# Antibody substitutions at a basic surface of an HMA domain

The site on this target, an HMA domain-containing protein, poses a mixed chemical problem. Lysines and arginines lie among polar strand residues, exposed nonpolar side chains and a glycine-containing loop. A binder has to cover the nonpolar surface while compensating the charged and polar groups for the water it displaces.

Target sequence: MMQYKIMLTARKMGGFCKSCIQEFSMTLEANDTADAVEKAKKQSGVNLDTHKININYIREVNQC

Starting antibody Fv: VH: QVQLVQSGAEVKKPGASVKVSCKAFGYTFTDYNLHWVRQAPGQGLEWVGWIDPDDGARNYAQKFQGRVTMTRDTSISTAYMELSRLRSDDTAVYYCAREIEYFRGLGIWGQGTMVTVSS VL: DIQMTQSPSSVSASVGDRVTIACRASESVLELLNWYQQRPGKAPQLLIYAADFLHSGVPSRFSGSGSGTDFTLTINSLQPEDFATYYCQQNKLMLFTFGGGTKLEIK

Predicted structure:
């Protein structure tokens, strides 16, 4: 498993509301980028029935 | 191959409207936001707005609010940008561009569409 | 709106030089900063995303750094094909803003 730093944006579906945008930053362990994205969505607690998630970036992070 | 193919050059008079198309190939059209970016001759890049083809949500730069409309037709994997009440300073190359997977960098660009507004 | 200021507006350098281009945001954009290269007559191409990640196929002589408001693009060992205009671009809150560009001329 590798550590990933992820930043994502959640917005309400069906329109764009700047003041409603939520940004999340987290570091988590995952097998690859796809796994990290799915874990980040779950960890965010965002209701995916009403919100869309867009990934701002995902990067593998190494410790010393 | 992932590709964005734009409609041909347009010549318009001031006060008219123009609608530029951008057809997507080689990927699932609804999975990625598409952006429109313009560039006047000899000038820098100017962001016009984005559309999410999945739900049709869109956001425009303040400068273009009220004059630009971004739409899409998911059945033919095509996005559109319409700019109304054209002025001579709307003369530019208009690009469509797609975000890359898992990032918001614009990694896939169309060939550009020259729109010339002259009296 | 977040404004992006690039400096210098143009630079001349020789093949083999190190060139640094600066980009400043009017407020923090965290790490949400991309760099593009545009060769004359061509569409822009993504070089760097998220401040310091090289896009696929970009030579390792390109690097990015910075966070918050101050960002740099560095080209080590300048090559003739690096003659182009370079743009920074922020994407915080799904609102996108380009810098004014830096034209790199190679002697």

Every structure and change in binding described here is predicted, not measured. The prefixes H: and L: mark the binder's heavy and light chains, and residues without a prefix belong to the target. Numbering is sequential along each chain. Each trial modifies the parent sequence, the best design up to that point, and is compared with it.

## 1. Histidine in place of H:Phe103

Histidine in place of H:Phe103, in CDR-H3, appears to impair predicted binding severely. The phenylalanine rests against Tyr57 and Ile58, whereas the variant has no reliable pose. One possible reason is that a polar ring fits poorly against this largely nonpolar patch. The substitution is dropped.

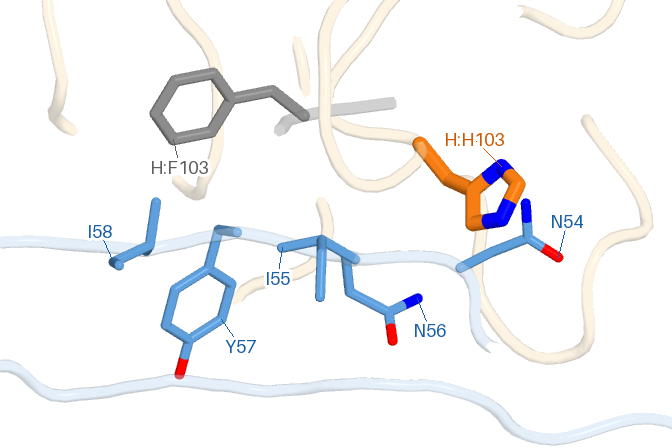
Histidine (orange) in place of H:Phe103 (gray), laid onto the parent's pose beside target residues Asn54 to Ile58 (blue). In every panel, a dashed line is a polar contact in that particular model; the text counts only contacts that most of the models share.

## 2. Tryptophan in place of H:Asp55 and L:Glu31

With tryptophan in place of both H:Asp55 and L:Glu31, the modelled interaction is greatly weakened. In CDR-H2, the aspartate forms a salt bridge with Arg11 and a hydrogen bond to the Gly14 backbone. In CDR-L1, the glutamate pairs with Lys5 and hydrogen-bonds to Tyr57. The variant cannot be placed with confidence. Lost charge or added bulk at either position could be responsible, and both acids stay.

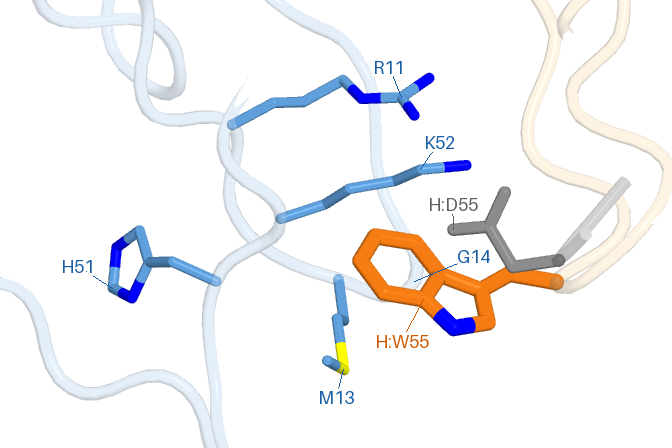
Tryptophan in place of H:Asp55, near Arg11, Gly14 and Lys52.

## 3. Glutamate in place of H:Asp55

In predicted binding, the variant with glutamate in place of H:Asp55 is impaired. The charge is conserved, which suggests that side-chain length matters beside Arg11 and Gly14, although no dependable pose shows what happens to those contacts. The parent sequence stands.

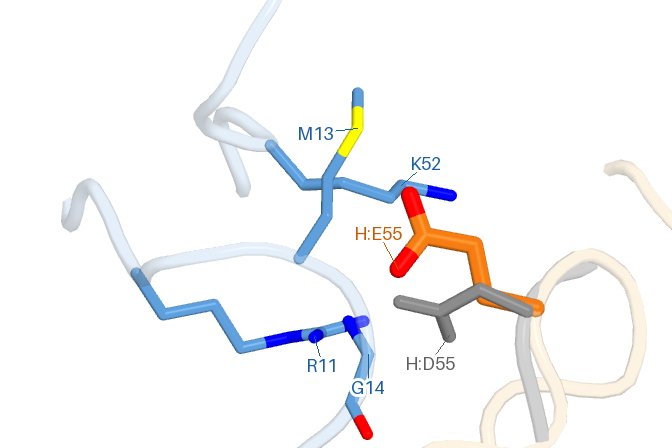
Glutamate in place of H:Asp55, laid onto the parent's pose near Arg11, Met13 and Gly14.

## 4. Leucine in place of L:Phe53

Leucine in place of L:Phe53, in CDR-L2, appears to improve predicted binding. The phenylalanine lies against Arg59, while the leucine only grazes Ile58 and Arg59. Elsewhere, H:Arg104 loses its packing against Asn54. These contacts do not explain the gain, though the ring seems dispensable. The leucine enters the parent sequence.

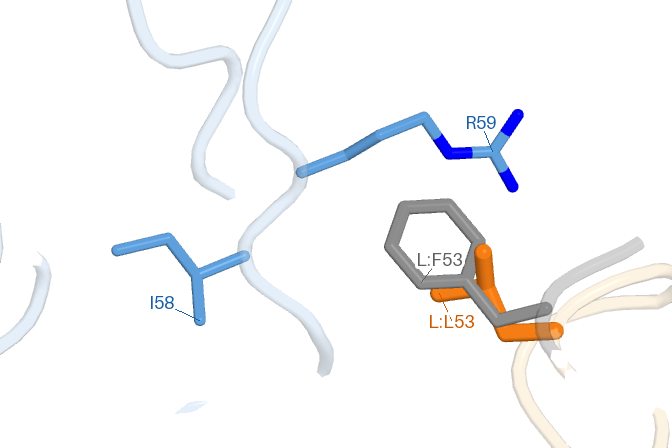
Leucine in place of L:Phe53, beside Ile58 and Arg59.

## 5. Alanine in place of H:Tyr102, tryptophan in place of L:Asp52

With alanine in place of H:Tyr102 and tryptophan in place of L:Asp52, the computed interaction is much weaker. In the current parent, the CDR-H3 tyrosine covers Ile55 and the helix residues Thr33 and Val37, but alanine merely brushes Asn54 and Ile55. The tryptophan trades a salt bridge with Arg59 for a glancing contact.

The pose shifts, separating H:Phe103 from Tyr57 and L:Met94 from Phe16, and breaking the hydrogen bond between the L:Ala50 backbone and Arg59. Either substitution could drive this, and neither is kept.

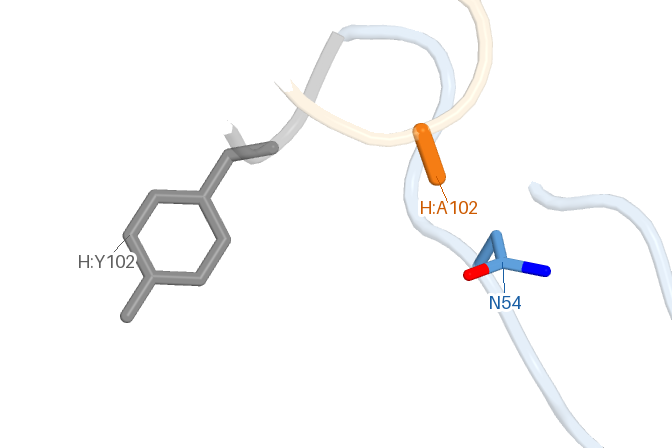
Alanine in place of H:Tyr102, near Asn54, with the parent laid onto the new pose.

## 6. Serine in place of H:Asp55, leucine in place of H:Asn59

Predicted binding is badly impaired with serine in place of H:Asp55 and leucine in place of H:Asn59. In the parent, these CDR-H2 residues meet Arg11 and the adjoining loop, with the asparagine against Phe16. Serine cannot supply the salt bridge, but without a trustworthy pose or separate variants its share of the loss is unknown. Both are discarded.

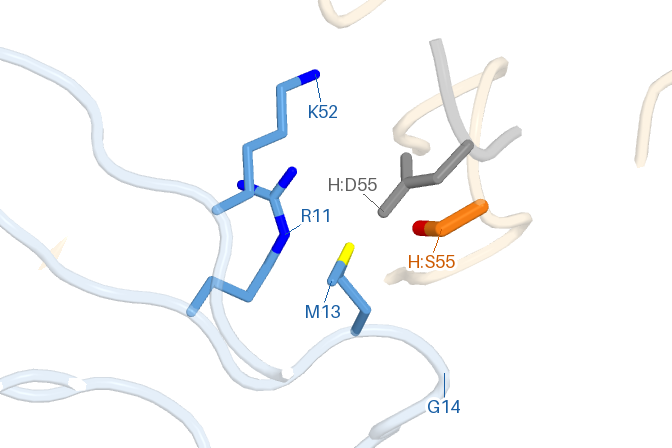
Serine in place of H:Asp55, near Arg11, Gly14 and Lys52.

## 7. Valine in place of H:Tyr102

Valine in place of H:Tyr102 appears to reduce modelled binding sharply. The variant's pose is uncertain. Valine is nonpolar but short and branched near the backbone, so it probably cannot span Thr33, Val37 and Ile55 as the ring does. The same reading fits the alanine in trial 5. Tyrosine stays.

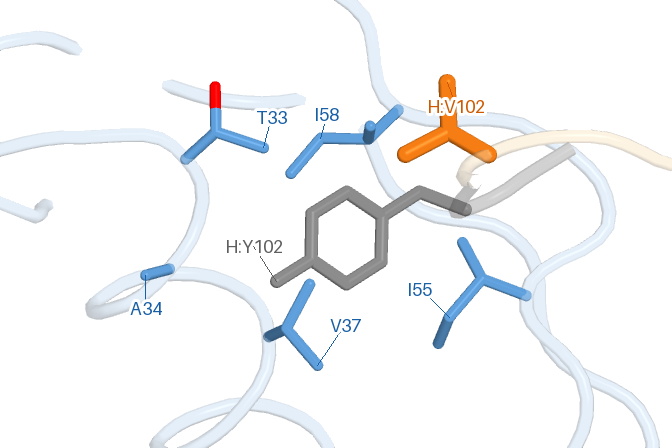
Valine in place of H:Tyr102, laid onto the parent's pose near Thr33, Val37 and Ile55.

## 8. Glutamate in place of H:Ala57, valine in place of L:Met94

With glutamate in place of H:Ala57 and valine in place of L:Met94, the predicted interaction is greatly weakened. The CDR-H2 alanine sits against Gly15, and the CDR-L3 methionine reaches Thr9, Arg11 and Phe16. No reliable pose emerges. Glutamate may crowd the loop, or branched valine may fit poorly, and the pair is dropped.

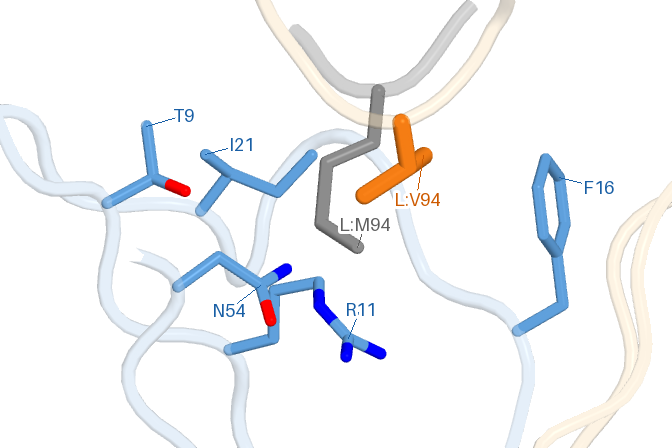
Valine in place of L:Met94, near Thr9, Arg11 and Phe16.

## 9. Glutamate in place of H:Asp55, with L:Leu53 present

In computed binding, the variant with glutamate in place of H:Asp55 is again impaired. This time a pose is available. Glutamate keeps the Arg11 salt bridge and the Gly14 backbone hydrogen bond, but leans against Met13 instead of Gly14. The longer chain may pay more in lost flexibility to make the same bonds. Aspartate is retained.

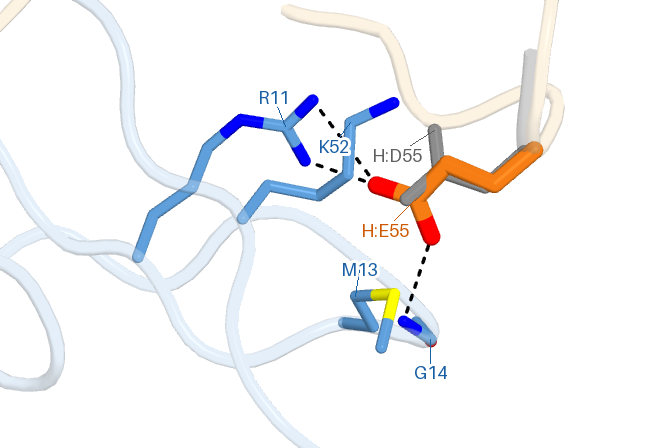
Glutamate in place of H:Asp55, beside Arg11, Met13 and Gly14.

## 10. Asparagine in place of H:Asp54

Asparagine in place of H:Asp54, in CDR-H2, appears to impair predicted binding severely. The aspartate forms a salt bridge with Lys52, and the variant has no well-defined pose. Because asparagine keeps nearly the same shape while removing the charge, the charge is probably what matters. The parent sequence is unchanged.

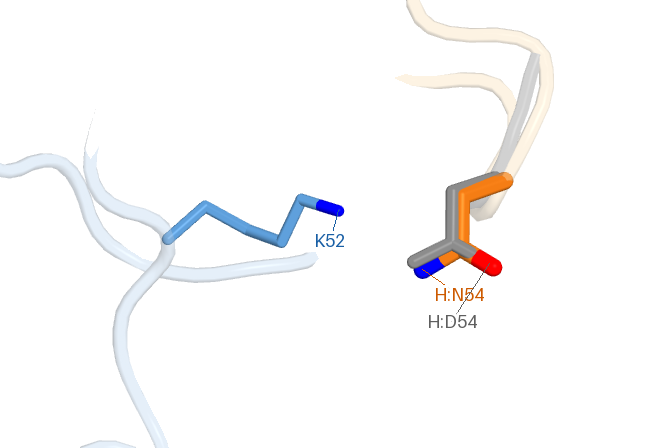
Asparagine in place of H:Asp54, laid onto the parent's pose beside Lys52.

## 11. Tryptophan in place of H:Asp55, isoleucine in place of L:Leu53

With tryptophan in place of H:Asp55 and isoleucine in place of L:Leu53, the modelled interaction is far weaker. The variant cannot be positioned reliably. Losing the aspartate's bonds to Arg11 and Gly14 seems a likelier cause than reshaping a leucine that only skims Ile58 and Arg59, but the effects are not separated. Neither is carried forward.

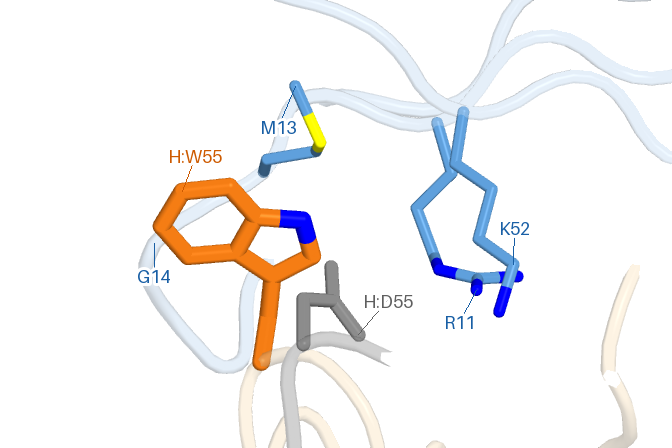
Tryptophan in place of H:Asp55, with Arg11, Met13, Gly14 and Lys52.

## 12. Aspartate in place of L:Met94

Predicted binding is improved with aspartate in place of L:Met94. Where methionine touches Thr9, Arg11 and Phe16, aspartate lies against Phe16 and Ile21. Elsewhere, H:Asn33 in CDR-H1 gains a hydrogen bond to Asn54, and H:Arg104 regains its packing there. A short acid may suit these partly polar, basic surroundings and let neighbouring loops settle closer. It joins the parent sequence.

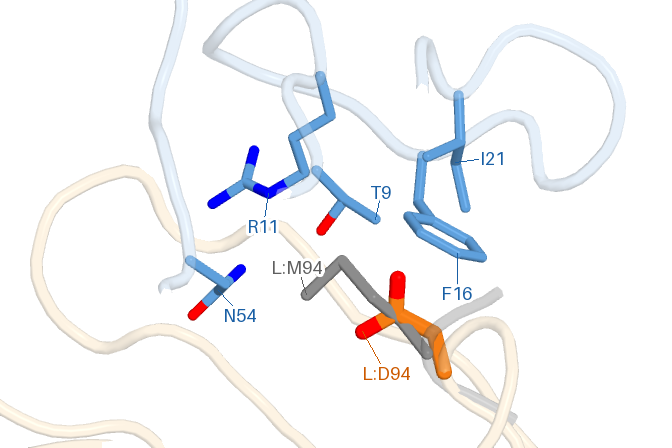
Aspartate in place of L:Met94, among Thr9, Arg11, Phe16, Ile21 and Asn54.

## 13. Threonine in place of H:Arg58, histidine in place of L:Asn91

Threonine in place of H:Arg58, together with histidine in place of L:Asn91, appears to improve computed binding. Arginine and threonine alike make only marginal contact with Phe16. In CDR-L3, histidine reaches Asn56, where asparagine has no stable target contact. H:Arg104 gains packing and a hydrogen bond at Asn56, and H:Ala57 meets Gly14, although the hydrogen bonds from L:Glu31 to Tyr57 and L:Ala50 to Arg59 disappear.

Better coverage of Asn56 and less positive charge near a basic target are both plausible causes. Both substitutions are carried forward.

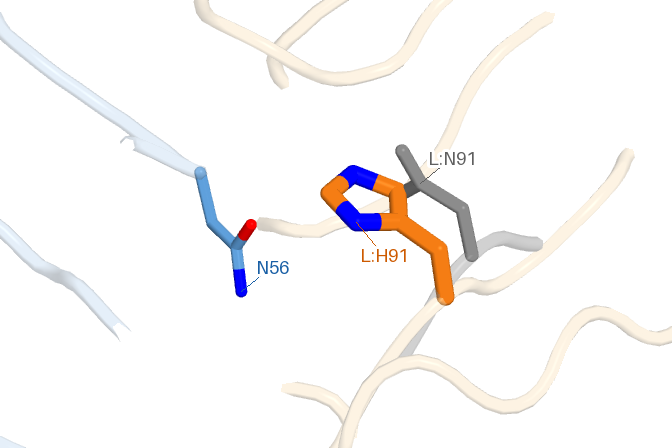
Histidine in place of L:Asn91, beside Asn56.

## 14. Leucine in place of H:Ala57

With leucine in place of H:Ala57, the predicted interaction is weakened. Alanine sits against Gly14, whereas leucine contacts Lys52. Salt bridges are lost from H:Asp52 and H:Asp55 to Arg11, and from H:Asp54 to Lys52. New contacts, including H:Asn59 against Arg11, apparently fail to compensate. The added bulk probably displaces the acidic loop from its partners, and alanine stays.

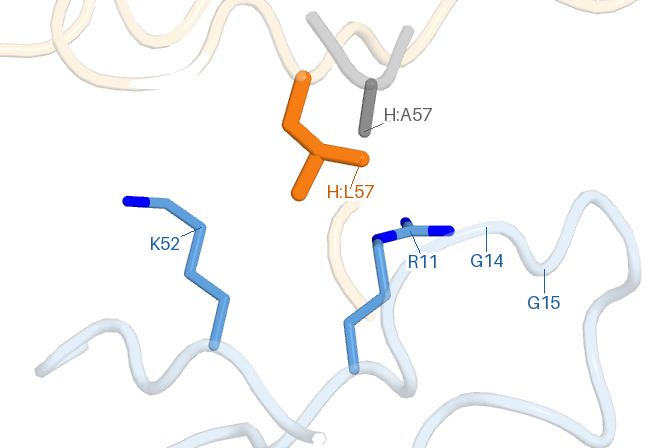
Leucine in place of H:Ala57, near Arg11, Gly14, Gly15 and Lys52.

## 15. Glutamate in place of H:Ala57, serine in place of L:Asp94

Modelled binding is heavily impaired with glutamate in place of H:Ala57 and serine in place of L:Asp94. Glutamate lies against Arg11 without forming a salt bridge, replacing alanine's contact with Gly14. The aspartate hydrogen-bonds to Thr9 in the current parent, but serine scarcely reaches it.

Hydrogen bonds from H:Asn33 to Asn54, H:Asp55 to Gly14 and H:Arg104 to Asn56 also go, while CDR-L1 gains contacts with Met7 and Tyr57. Either substitution could disturb this polar network, and both are dropped.

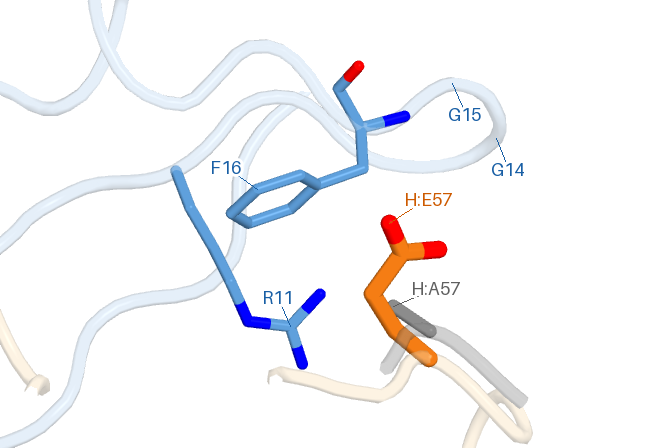
Glutamate in place of H:Ala57, near Arg11, Gly14, Gly15 and Phe16.

## 16. Tyrosine in place of H:Arg104, histidine in place of L:Asp94

Tyrosine in place of H:Arg104, with histidine in place of L:Asp94, appears to impair predicted binding greatly. Tyrosine still covers Asn54 and Asn56 but lacks arginine's hydrogen bond to Asn56. Histidine keeps the bond to Thr9 and touches Phe16, Ile21 and Asn54.

The light chain recovers hydrogen bonds to Tyr57 and Arg59, but H:Asn33 loses Asn54, H:Ala57 leaves Gly14, and the salt bridge from L:Lys92 to Glu23 breaks. The rings may be trading specific polar contacts for less useful bulk, though neither is tested alone. The parent sequence stands.

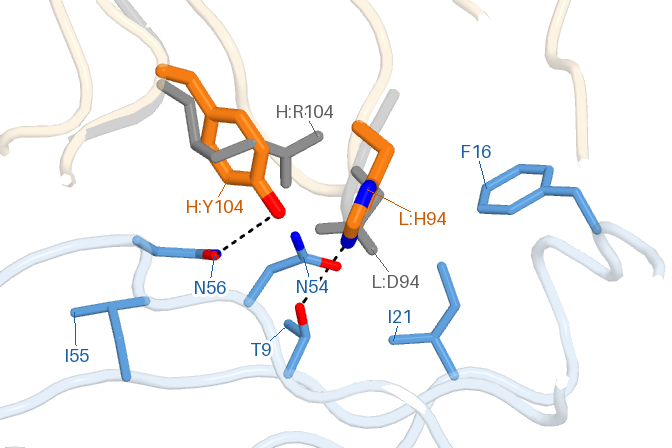
Histidine in place of L:Asp94 and tyrosine in place of H:Arg104, near Thr9, Phe16, Asn54 and Asn56.

## 17. Serine in place of H:Phe103, glutamate in place of H:Arg104

With serine in place of H:Phe103 and glutamate in place of H:Arg104, the computed interaction is strengthened. Serine only skims the strand, giving up phenylalanine's packing against Tyr57 and Ile58 and its backbone hydrogen bond with Ile55. Glutamate, like arginine, touches and hydrogen-bonds to Asn56, and it adds a backbone-to-backbone bond there while losing contact with Asn54. H:Tyr102 exchanges Ile55 for Ala34, L:Glu31 bonds to Tyr57 again, and L:Leu32 meets Met7.

CDR-H3 may benefit from a different backbone pairing and a charge that complements the target. Neither substitution can be credited alone, and both are kept.

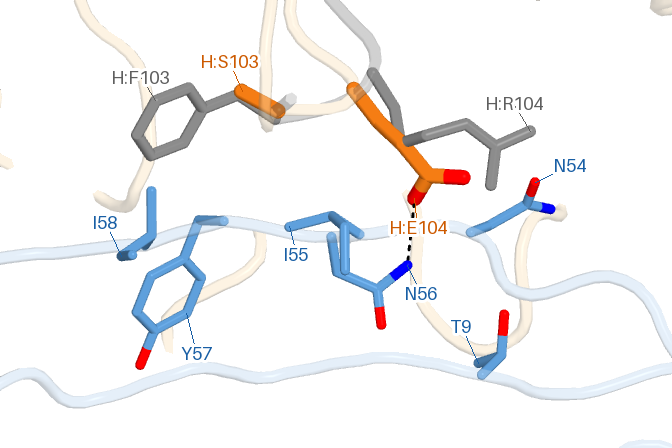
Glutamate in place of H:Arg104 and serine in place of H:Phe103, beside Thr9 and Asn54 to Ile58.

## What this target wants from a binder

The best design is the variant from trial 17, which is predicted to bind far better than the start. It carries H:Thr58, H:Ser103, H:Glu104, L:Leu53, L:His91 and L:Asp94.

Final sequence: VH: QVQLVQSGAEVKKPGASVKVSCKAFGYTFTDYNLHWVRQAPGQGLEWVGWIDPDDGATNYAQKFQGRVTMTRDTSISTAYMELSRLRSDDTAVYYCAREIEYSEGLGIWGQGTMVTVSS VL: DIQMTQSPSSVSASVGDRVTIACRASESVLELLNWYQQRPGKAPQLLIYAADLLHSGVPSRFSGSGSGTDFTLTINSLQPEDFATYYCQQHKLDLFTFGGGTKLEIK

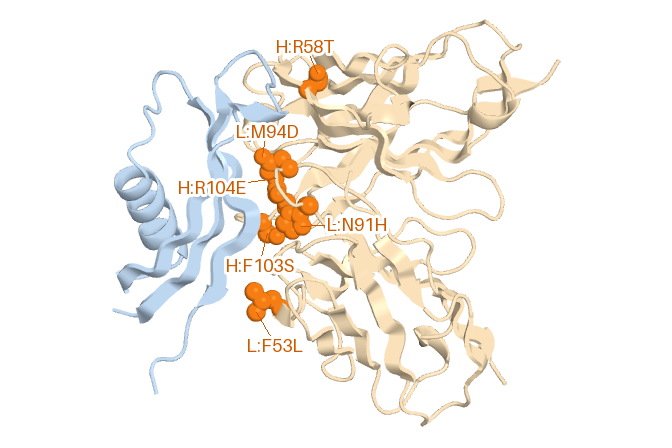
The whole final complex, with the target pale blue, the binder pale orange and the side chains that differ from the start as orange spheres.

The predictions favor acids opposite the target's basic residues. H:Asp52, H:Asp54 and H:Asp55 engage the Arg11 and Lys52 patch, while L:Glu31 and L:Asp52 engage Lys5 and Arg59 between them. Around Thr9, Asn54 and Asn56, the favored partners are polar: H:Asn33, H:Glu104 and L:Asp94 supply hydrogen bonds, with L:His91 alongside.

Nonpolar coverage comes from a large ring at H:Tyr102, which spans the helix and Ile58 and also pairs with the Ile58 backbone, and from L:Leu30 and L:Leu32 over Met7. Phenylalanine is unnecessary at L:53, and also at H:103 when serine comes with H:Glu104.

The predictions argue against neutralizing H:Asp54, lengthening H:Asp55, shrinking H:Tyr102, enlarging H:Ala57 or placing histidine at H:103. Above all, they favor a compact, acidic CDR-H2 that keeps its salt bridges intact.